# Mutating a minibinder against a Pseudomonas CdiI protein

The target is a CdiI immunity protein domain-containing protein from Pseudomonas.

Target sequence: MNPPLTELQQFFGGYFNQDWLEDHPTADNVIGSFLADSDENTIIIVKTEILELIASYTNESDLQKNLLNEQYCYYYYPIEWSSGLLWLHHIINIFDDHLLNARGKH

Starting binder sequence: MIKYKYTKEEVLEMFEERLDRALELNLSEDEFNAELKKIRYDILYKVLEDTVKIAEEPLTEEEKKQIQLYATVVYAKIIRRYRRLYKELQ

Predicted structure:
């Protein structure tokens, strides 16, 4: 029996895949595409997993290895972000804004 | 190098067949979201299990994760179109 990919691994490895620039002009566009493609429960699960990463790492080198290797993220965030924690908080902010707008709908 | 049972085009066709049928069912938004999740995982596991079956040597856990990612990437490329089609039918 094969353990499934986590929702976080599918977010990073599926949307930030090896060829992500072929489909998206920017990393924020990738995040927006995931949010448009996903129901609220999935988004909350991924957000929770991102918060767990934030809580688990105080060392940038270890966080970078986790994101790029264990989470299969092919976006090399250091070219745009001074740390993975800053980028992860940026993702959380975008998720929160999306979730707030979704809850404003009937 | 993993020898995949299905090409990405074949995986795409599997998704399209299931997603076309899901659109025809006139599902509520909650039902449609549940159906999309079922379709994603059904096809992920089919691609994984069938690829494992043709392997000449036992696949590592990392290789099994790569097979799942292979199918996940295909899903990610097509799902936005089907969510838009669903909303247009409402």
């Amino acid at each position: 029996m094969n353990p499934p990919l986590t929702e976080l691994q599918q977010f990073f490895g599926g949307y930030f895949n090896q060829d992500w620039l072929e489909d998206h002009p920017t990393a924020d566009n990738v995040i927006g595409s995931f949010l448009a493609d996903s129901d609220e429960n999935t988004i909350i699960i991924v957000k929770t997993e991102i918060l767990e990463l934030i809580a688990s790492y105080t060392n940038e080198s270890d966080l970078q290895k986790n994101l790029l290797n264990e989470q299969y993220c092919y976006y090399y965030y250091p070219i745009e972000w001074s740390s993975g924690l800053l980028w992860l908080h940026h993702i959380i902010n975008i998720f929160d804004d999306h979730l707030l707008n979704a809850r404003g709908k009937h | 190098m993993i020898k995949y049972k299905y090409t990405k085009e074949e995986v795409l066709e599997m998704f399209e067949e299931r997603l076309d049928r899901a659109l025809e069912l006139n599902l509520s938004e909650d039902e449609f979201n549940a159906e999309l999740k079922k379709i994603r995982y059904d096809i992920l596991y089919k691609v994984l299990e069938d690829t494992v079956k043709i392997a000449e040597e036992p696949l590592t856990e990392e290789e099994k994760k790569q097979i799942q990612l292979y199918a996940t990437v295909v899903y990610a490329k097509i799902i936005r179109r089907y969510r838009r089609l669903y909303k247009e039918l409402q």

All structures and binding effects here are computed predictions, not laboratory measurements.

## Y45->D

Binder Y45, in helix 2, rests against target P4. Given Y45->D, the binder is predicted to bind better, and this mutant becomes the parent sequence. D45 only grazes target P3, while binder R40 gains a hydrogen bond to target Q10. Removing the bulky ring may let the helix settle more favorably.

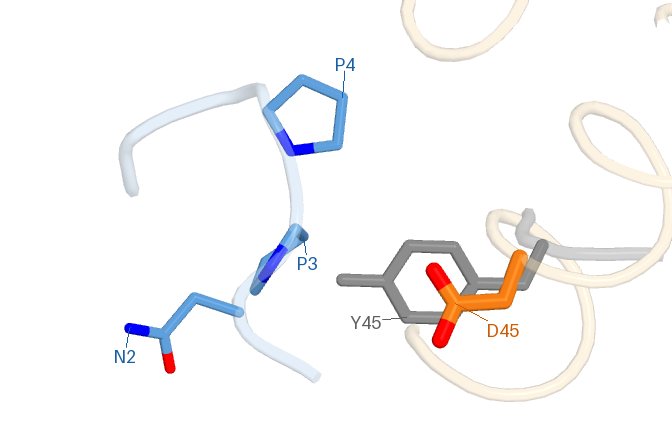
Y45->D near target N2, P3 and P4, with the old side chain gray, the new one orange and target residues blue. Only one of the repeated predictions is pictured each time, with dashes for its possible hydrogen bonds; only those that persist from model to model count as bonds in the text.

## N33->I, Y41->I and Q68->I

Binder N33 touches target D39, Y41 hydrogen-bonds to target E7 and Q10, and Q68 meets target P4 and L5. With all three changed to isoleucine, predicted binding is reduced, so the parent sequence stays. I33 and I68 still pack, but I41 loses steady contact, making the missing tyrosine hydroxyl a plausible cause.

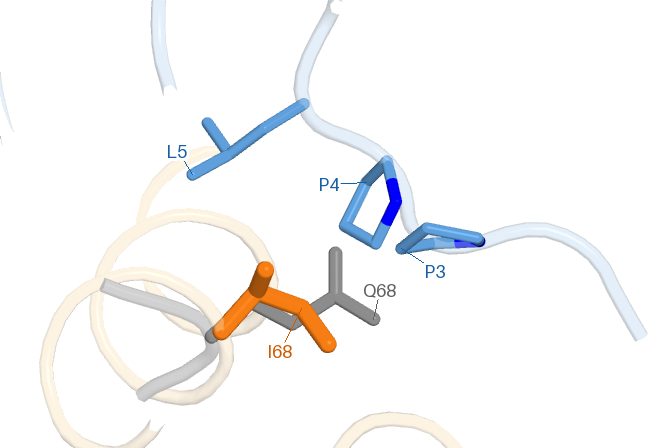
Q68->I near target P3, P4 and L5.

## R40->K and K65->L

Binder R40 forms a salt bridge with target E7, and K65, in helix 3, lies against target L5 and Y72. Applied to the parent sequence, these mutations strongly disfavor modelled binding. K40 bonds only to target Q10, and L65 trades target Y72 for P4. Either loss could be responsible.

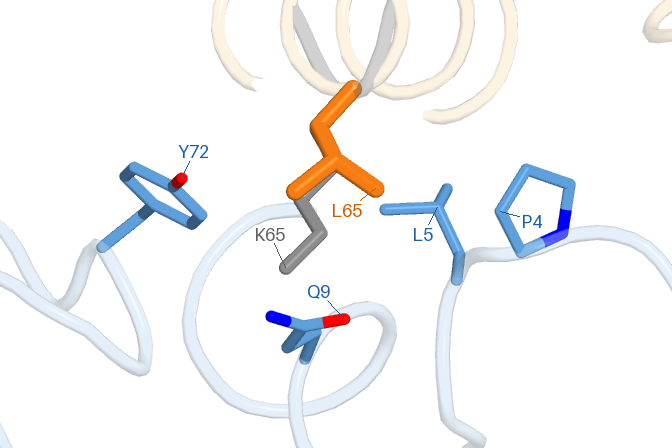
K65->L near target P4, L5 and Y72.

## K65->V, I79->N and R80->L

Binder K65 touches target L5 and Y72, I79 touches target D37, and R80 bonds to target S33 and D37. Scoring this mutant predicts far poorer binding. It cannot be placed reliably on the target, so no contacts explain the result.

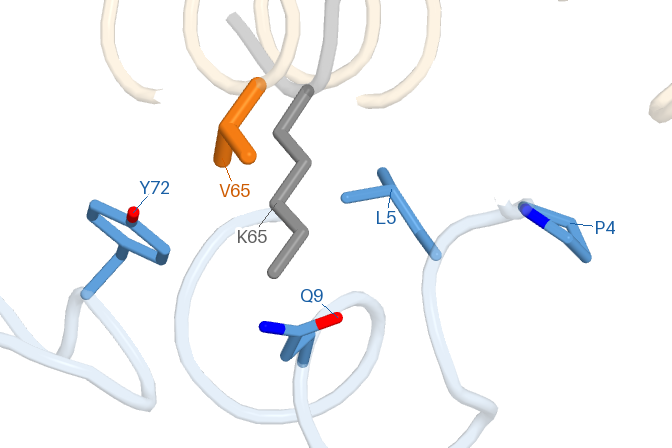
The K65->V site near target L5 and Y72.

## Y41->L and K65->E

Binder Y41 hydrogen-bonds to target E7 and Q10, while K65 contacts target L5 and Y72. If both mutations are introduced, the predicted verdict is severe impairment. E65 adds hydrogen bonds to target Q9 and Y72, but L41 disengages and binder E62 loses its bond to target Y72. The lost tyrosine and the reversed charge may both contribute.

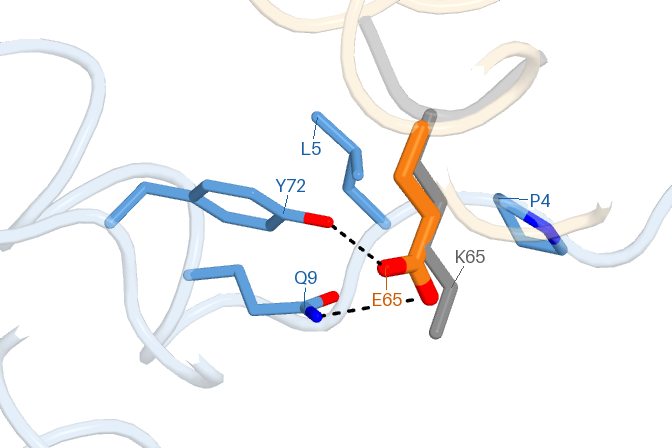
K65->E near target L5, Q9 and Y72.

## L48->R, E62->K and L69->P

Binder L48 touches target P4, E62 bonds to target Y72, and L69 sits against target L5, G13 and Y72. Given these mutations, the binder is expected to bind far worse. No dependable bound structure emerges. Proline may disrupt helix 3, though its effect is not isolated.

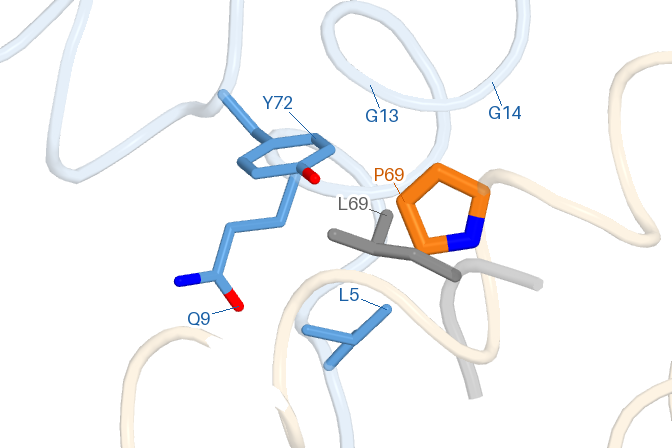
The L69->P site near target L5, G13 and Y72.

## E61->D, Q68->K and A76->V

In binder helix 3, E61 has no lasting contact, Q68 touches target P4 and L5, and A76 touches target Y15. With these mutations applied, predicted binding is enhanced, and all three enter the parent sequence. D61 meets target P3, K68 hydrogen-bonds to that proline's backbone, and V76 covers target G14 and Y15. Lysine's reach and valine's added nonpolar surface may both help.

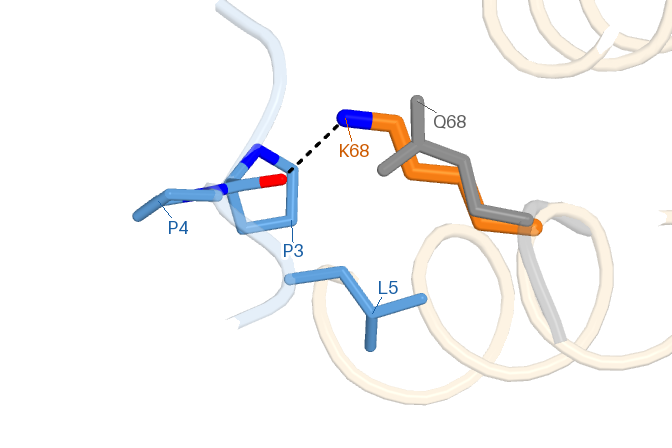
Q68->K near target P3, P4 and L5.

## K77->N

Binder K77, in helix 3, forms a salt bridge with target D23. Applied to the parent sequence, K77->N is predicted to disfavor binding strongly. The shorter, neutral asparagine hardly reaches the aspartate, suggesting that the charge pair is an important anchor.

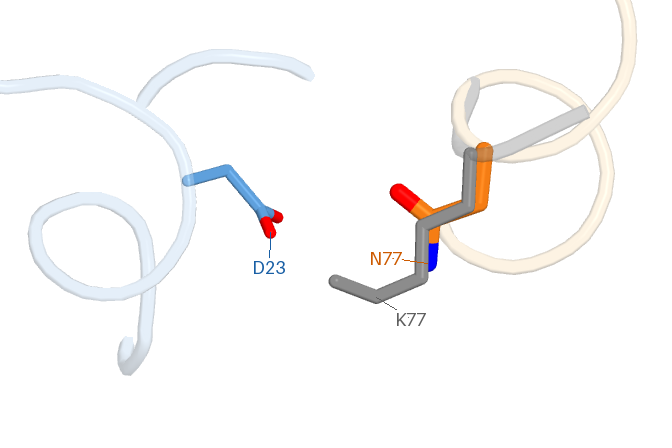
K77->N near target D23.

## E17->K, L69->I and V76->I

Binder E17, in helix 1, has no stable target partner. Binder L69 contacts target L5, G13 and Y72, and V76 contacts target G14 and Y15. Scoring this mutant suggests much poorer modelled binding. The contacts are unchanged and do not explain it, although the isoleucines may fit less well.

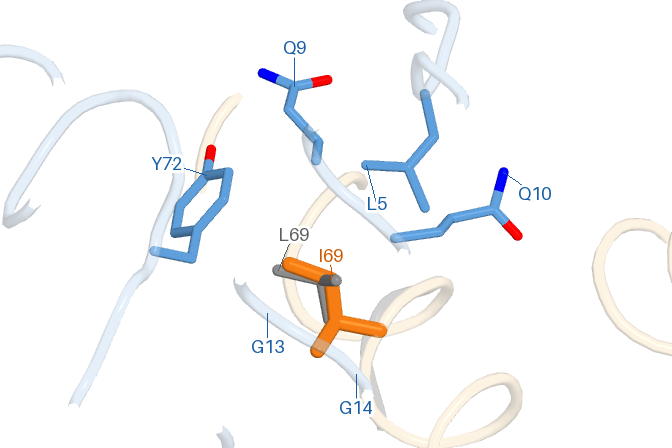
L69->I near target L5, G13 and Y72.

## K65->Y

Binder K65 lies along target P3, L5 and Y72. If K65->Y is introduced, the computed verdict is impaired binding. Tyrosine touches the same residues, so contacts alone give no reason. Lysine's flexibility or positive charge may matter.

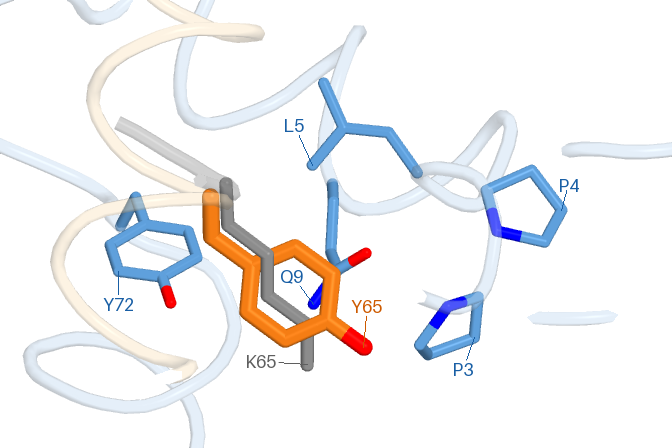
K65->Y near target P3, L5 and Y72.

## L44->F and T72->L

Binder L44, in helix 2, skims target L5 and Q10, while T72, in helix 3, contacts target Q10. Given both mutations, the binder is predicted to bind better, and the parent sequence takes them on. F44 now presses against target Q10, and L72 spans target Q10 and G14. Binder R40 regains a hydrogen bond to target Q10, and binder D45 and K68 bond to target N2. The larger nonpolar side chains probably fill spare room.

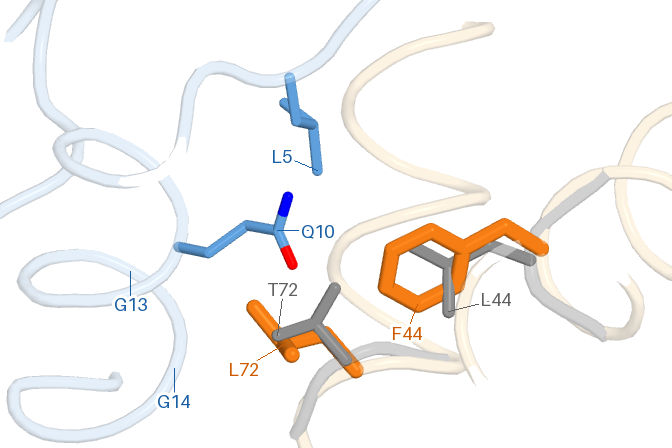
L44->F and T72->L near target L5, Q10 and G14.

## R40->Y and E62->H

Binder R40 bonds to target E7 and Q10, and E62 to target Y72. With these mutations applied, expected binding is greatly reduced. H62 still engages target Y72, but Y40 merely brushes target Q10, and binder Y41 loses its hydrogen bonds. The broken polar network around target E7 seems the likelier cause.

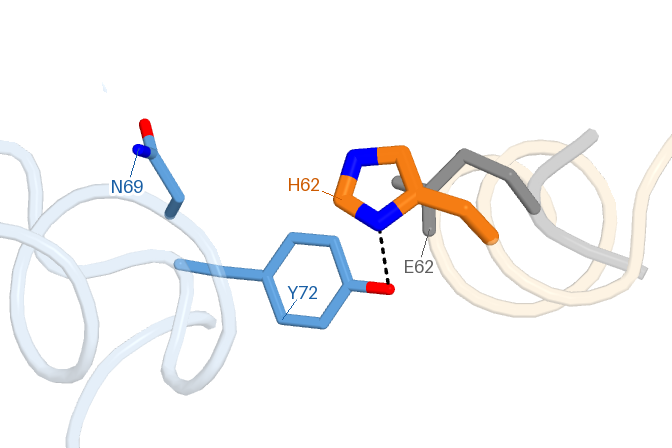
E62->H near target N69 and Y72.

## V76->A

Binder V76 covers target G14 and Y15. Applied to the parent sequence, the return to alanine strongly disfavors predicted binding. A76 reaches only target Y15. Glycine has no side chain, so valine's extra bulk probably fills the space over target G14.

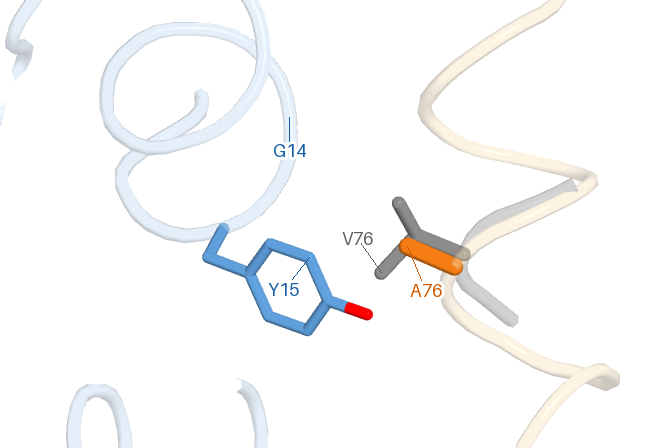
V76->A near target G14 and Y15.

## D61->L, R80->T and R83->S

Binder D61 touches target P3, while R80 and R83 contact target D37, with R83 bonding to its backbone. Scoring this mutant predicts roughly unchanged binding, and the parent sequence is kept. L61 still meets target P3, and T80 hydrogen-bonds to target D37, which S83 scarcely reaches. These positions seem tolerant, though opposing effects could cancel.

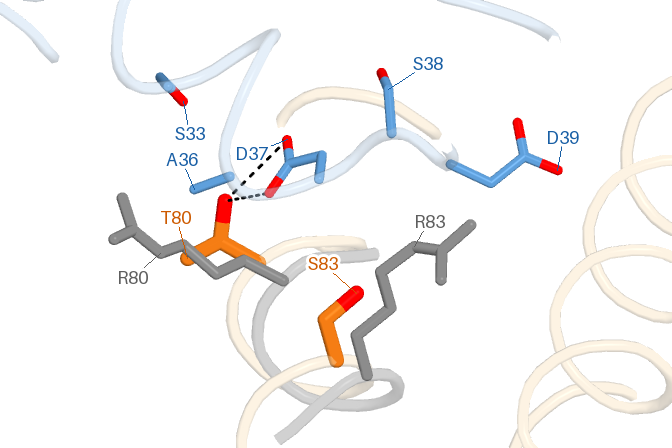
R80->T and R83->S near target S33, D37 and D39.

## F44->W

Binder F44 rests on target Q10. If F44->W is introduced, the predicted verdict is a large impairment. W44 also reaches target L5, but binder D45, K64 and K68 lose hydrogen bonds at target M1 and N2. With leucine making little contact here, phenylalanine may be about the size that fits, while tryptophan may displace the target's N-terminus.

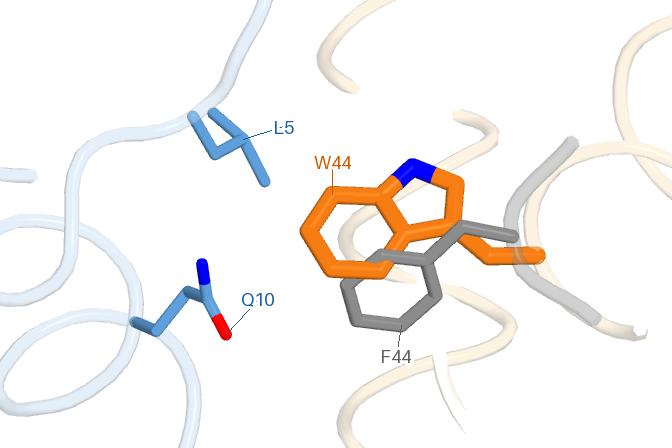
F44->W near target L5 and Q10.

## K37->H

Binder K37, in helix 2, lightly brushes target E7. Given K37->H, the binder is expected to bind about as before, and the mutation is not kept. H37 is equally peripheral, which may explain the tolerance. Binder D45 and K68 lose their bonds to target N2, suggesting that these are dispensable.

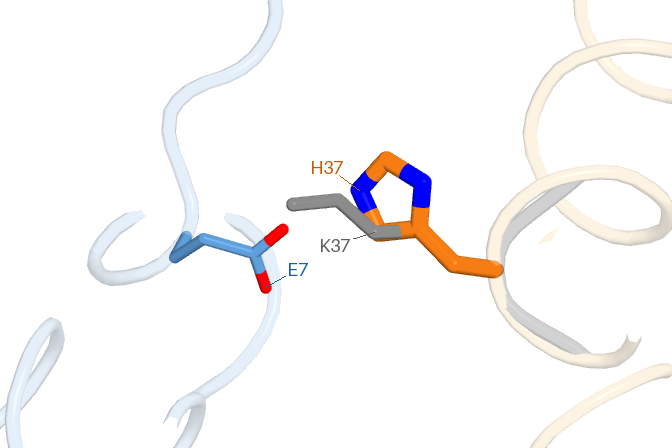
K37->H near target E7.

## K68->M, L72->V and V76->A

Binder K68 hydrogen-bonds to target N2 and P3, while L72 and V76 both cover target G14. With these mutations applied, modelled binding falls sharply. M68 cannot make lysine's bonds, and neither smaller residue reaches target G14. V76->A is costly alone, so the share of the other two is uncertain.

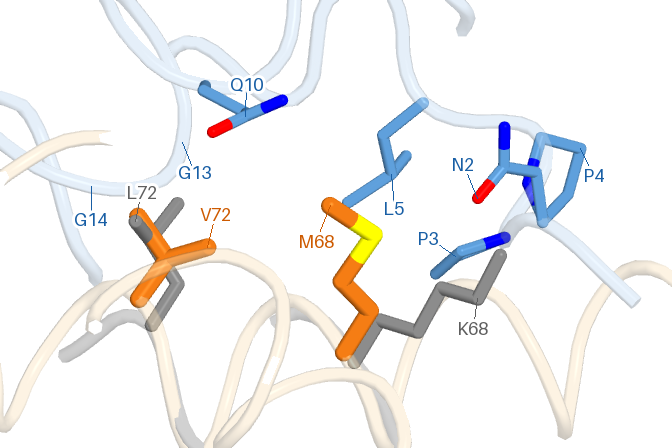
K68->M and L72->V near target N2, P3, Q10 and G14.

## D45->Y and R80->F

Binder D45 hydrogen-bonds to target N2, and R80 lies against target D37. Applied to the parent sequence, the pair heavily disfavors computed binding. Both rings make only glancing contact, and binder Y41 loses its bond to target E7. This fits the earlier preference for aspartate at position 45, although F80 may contribute.

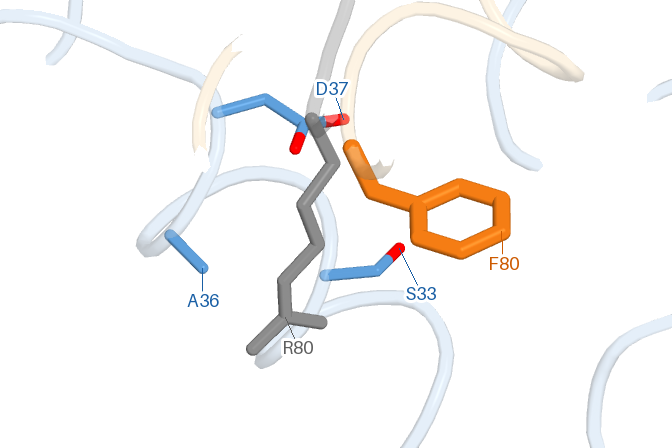
R80->F near target S33, A36 and D37.

## The resulting design

The best design carries Y45->D, E61->D, Q68->K, A76->V, L44->F and T72->L. It is predicted to bind far better than the start, with a confidently modelled interface.

Final binder sequence: MIKYKYTKEEVLEMFEERLDRALELNLSEDEFNAELKKIRYDIFDKVLEDTVKIAEEPLTDEEKKQIKLYALVVYVKIIRRYRRLYKELQ

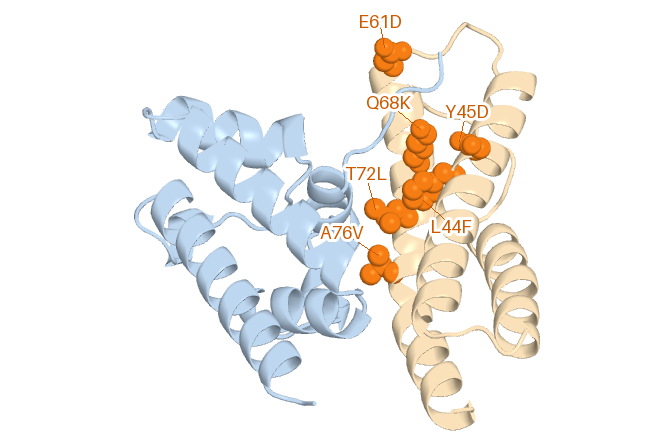
The final complex, with the target pale blue, the binder pale orange and side chains that differ from the start as orange spheres.

## What this target wants from a binder

The clearest evidence comes from single mutations. On the binder, the predictions favor valine at 76 over target G14 and Y15, lysine at 77 opposite target D23, and flexible lysine at 65 beside target P3 and L5. They also favor phenylalanine over tryptophan at 44, and aspartate over tyrosine at 45.

Combined mutations suggest, less firmly, keeping binder R40 and Y41 for polar bonds to target E7 and Q10, leucines at 69 and 72 over target G13 and G14, and lysine at 68 for the target's N-terminal backbone. Binder positions 37, 61, 80 and 83 appear more forgiving.

The predictions argue against breaking the salt bridges to target E7 and D23, uncovering target G14, crowding the target's N-terminus with large rings and, more tentatively, putting proline in binder helix 3.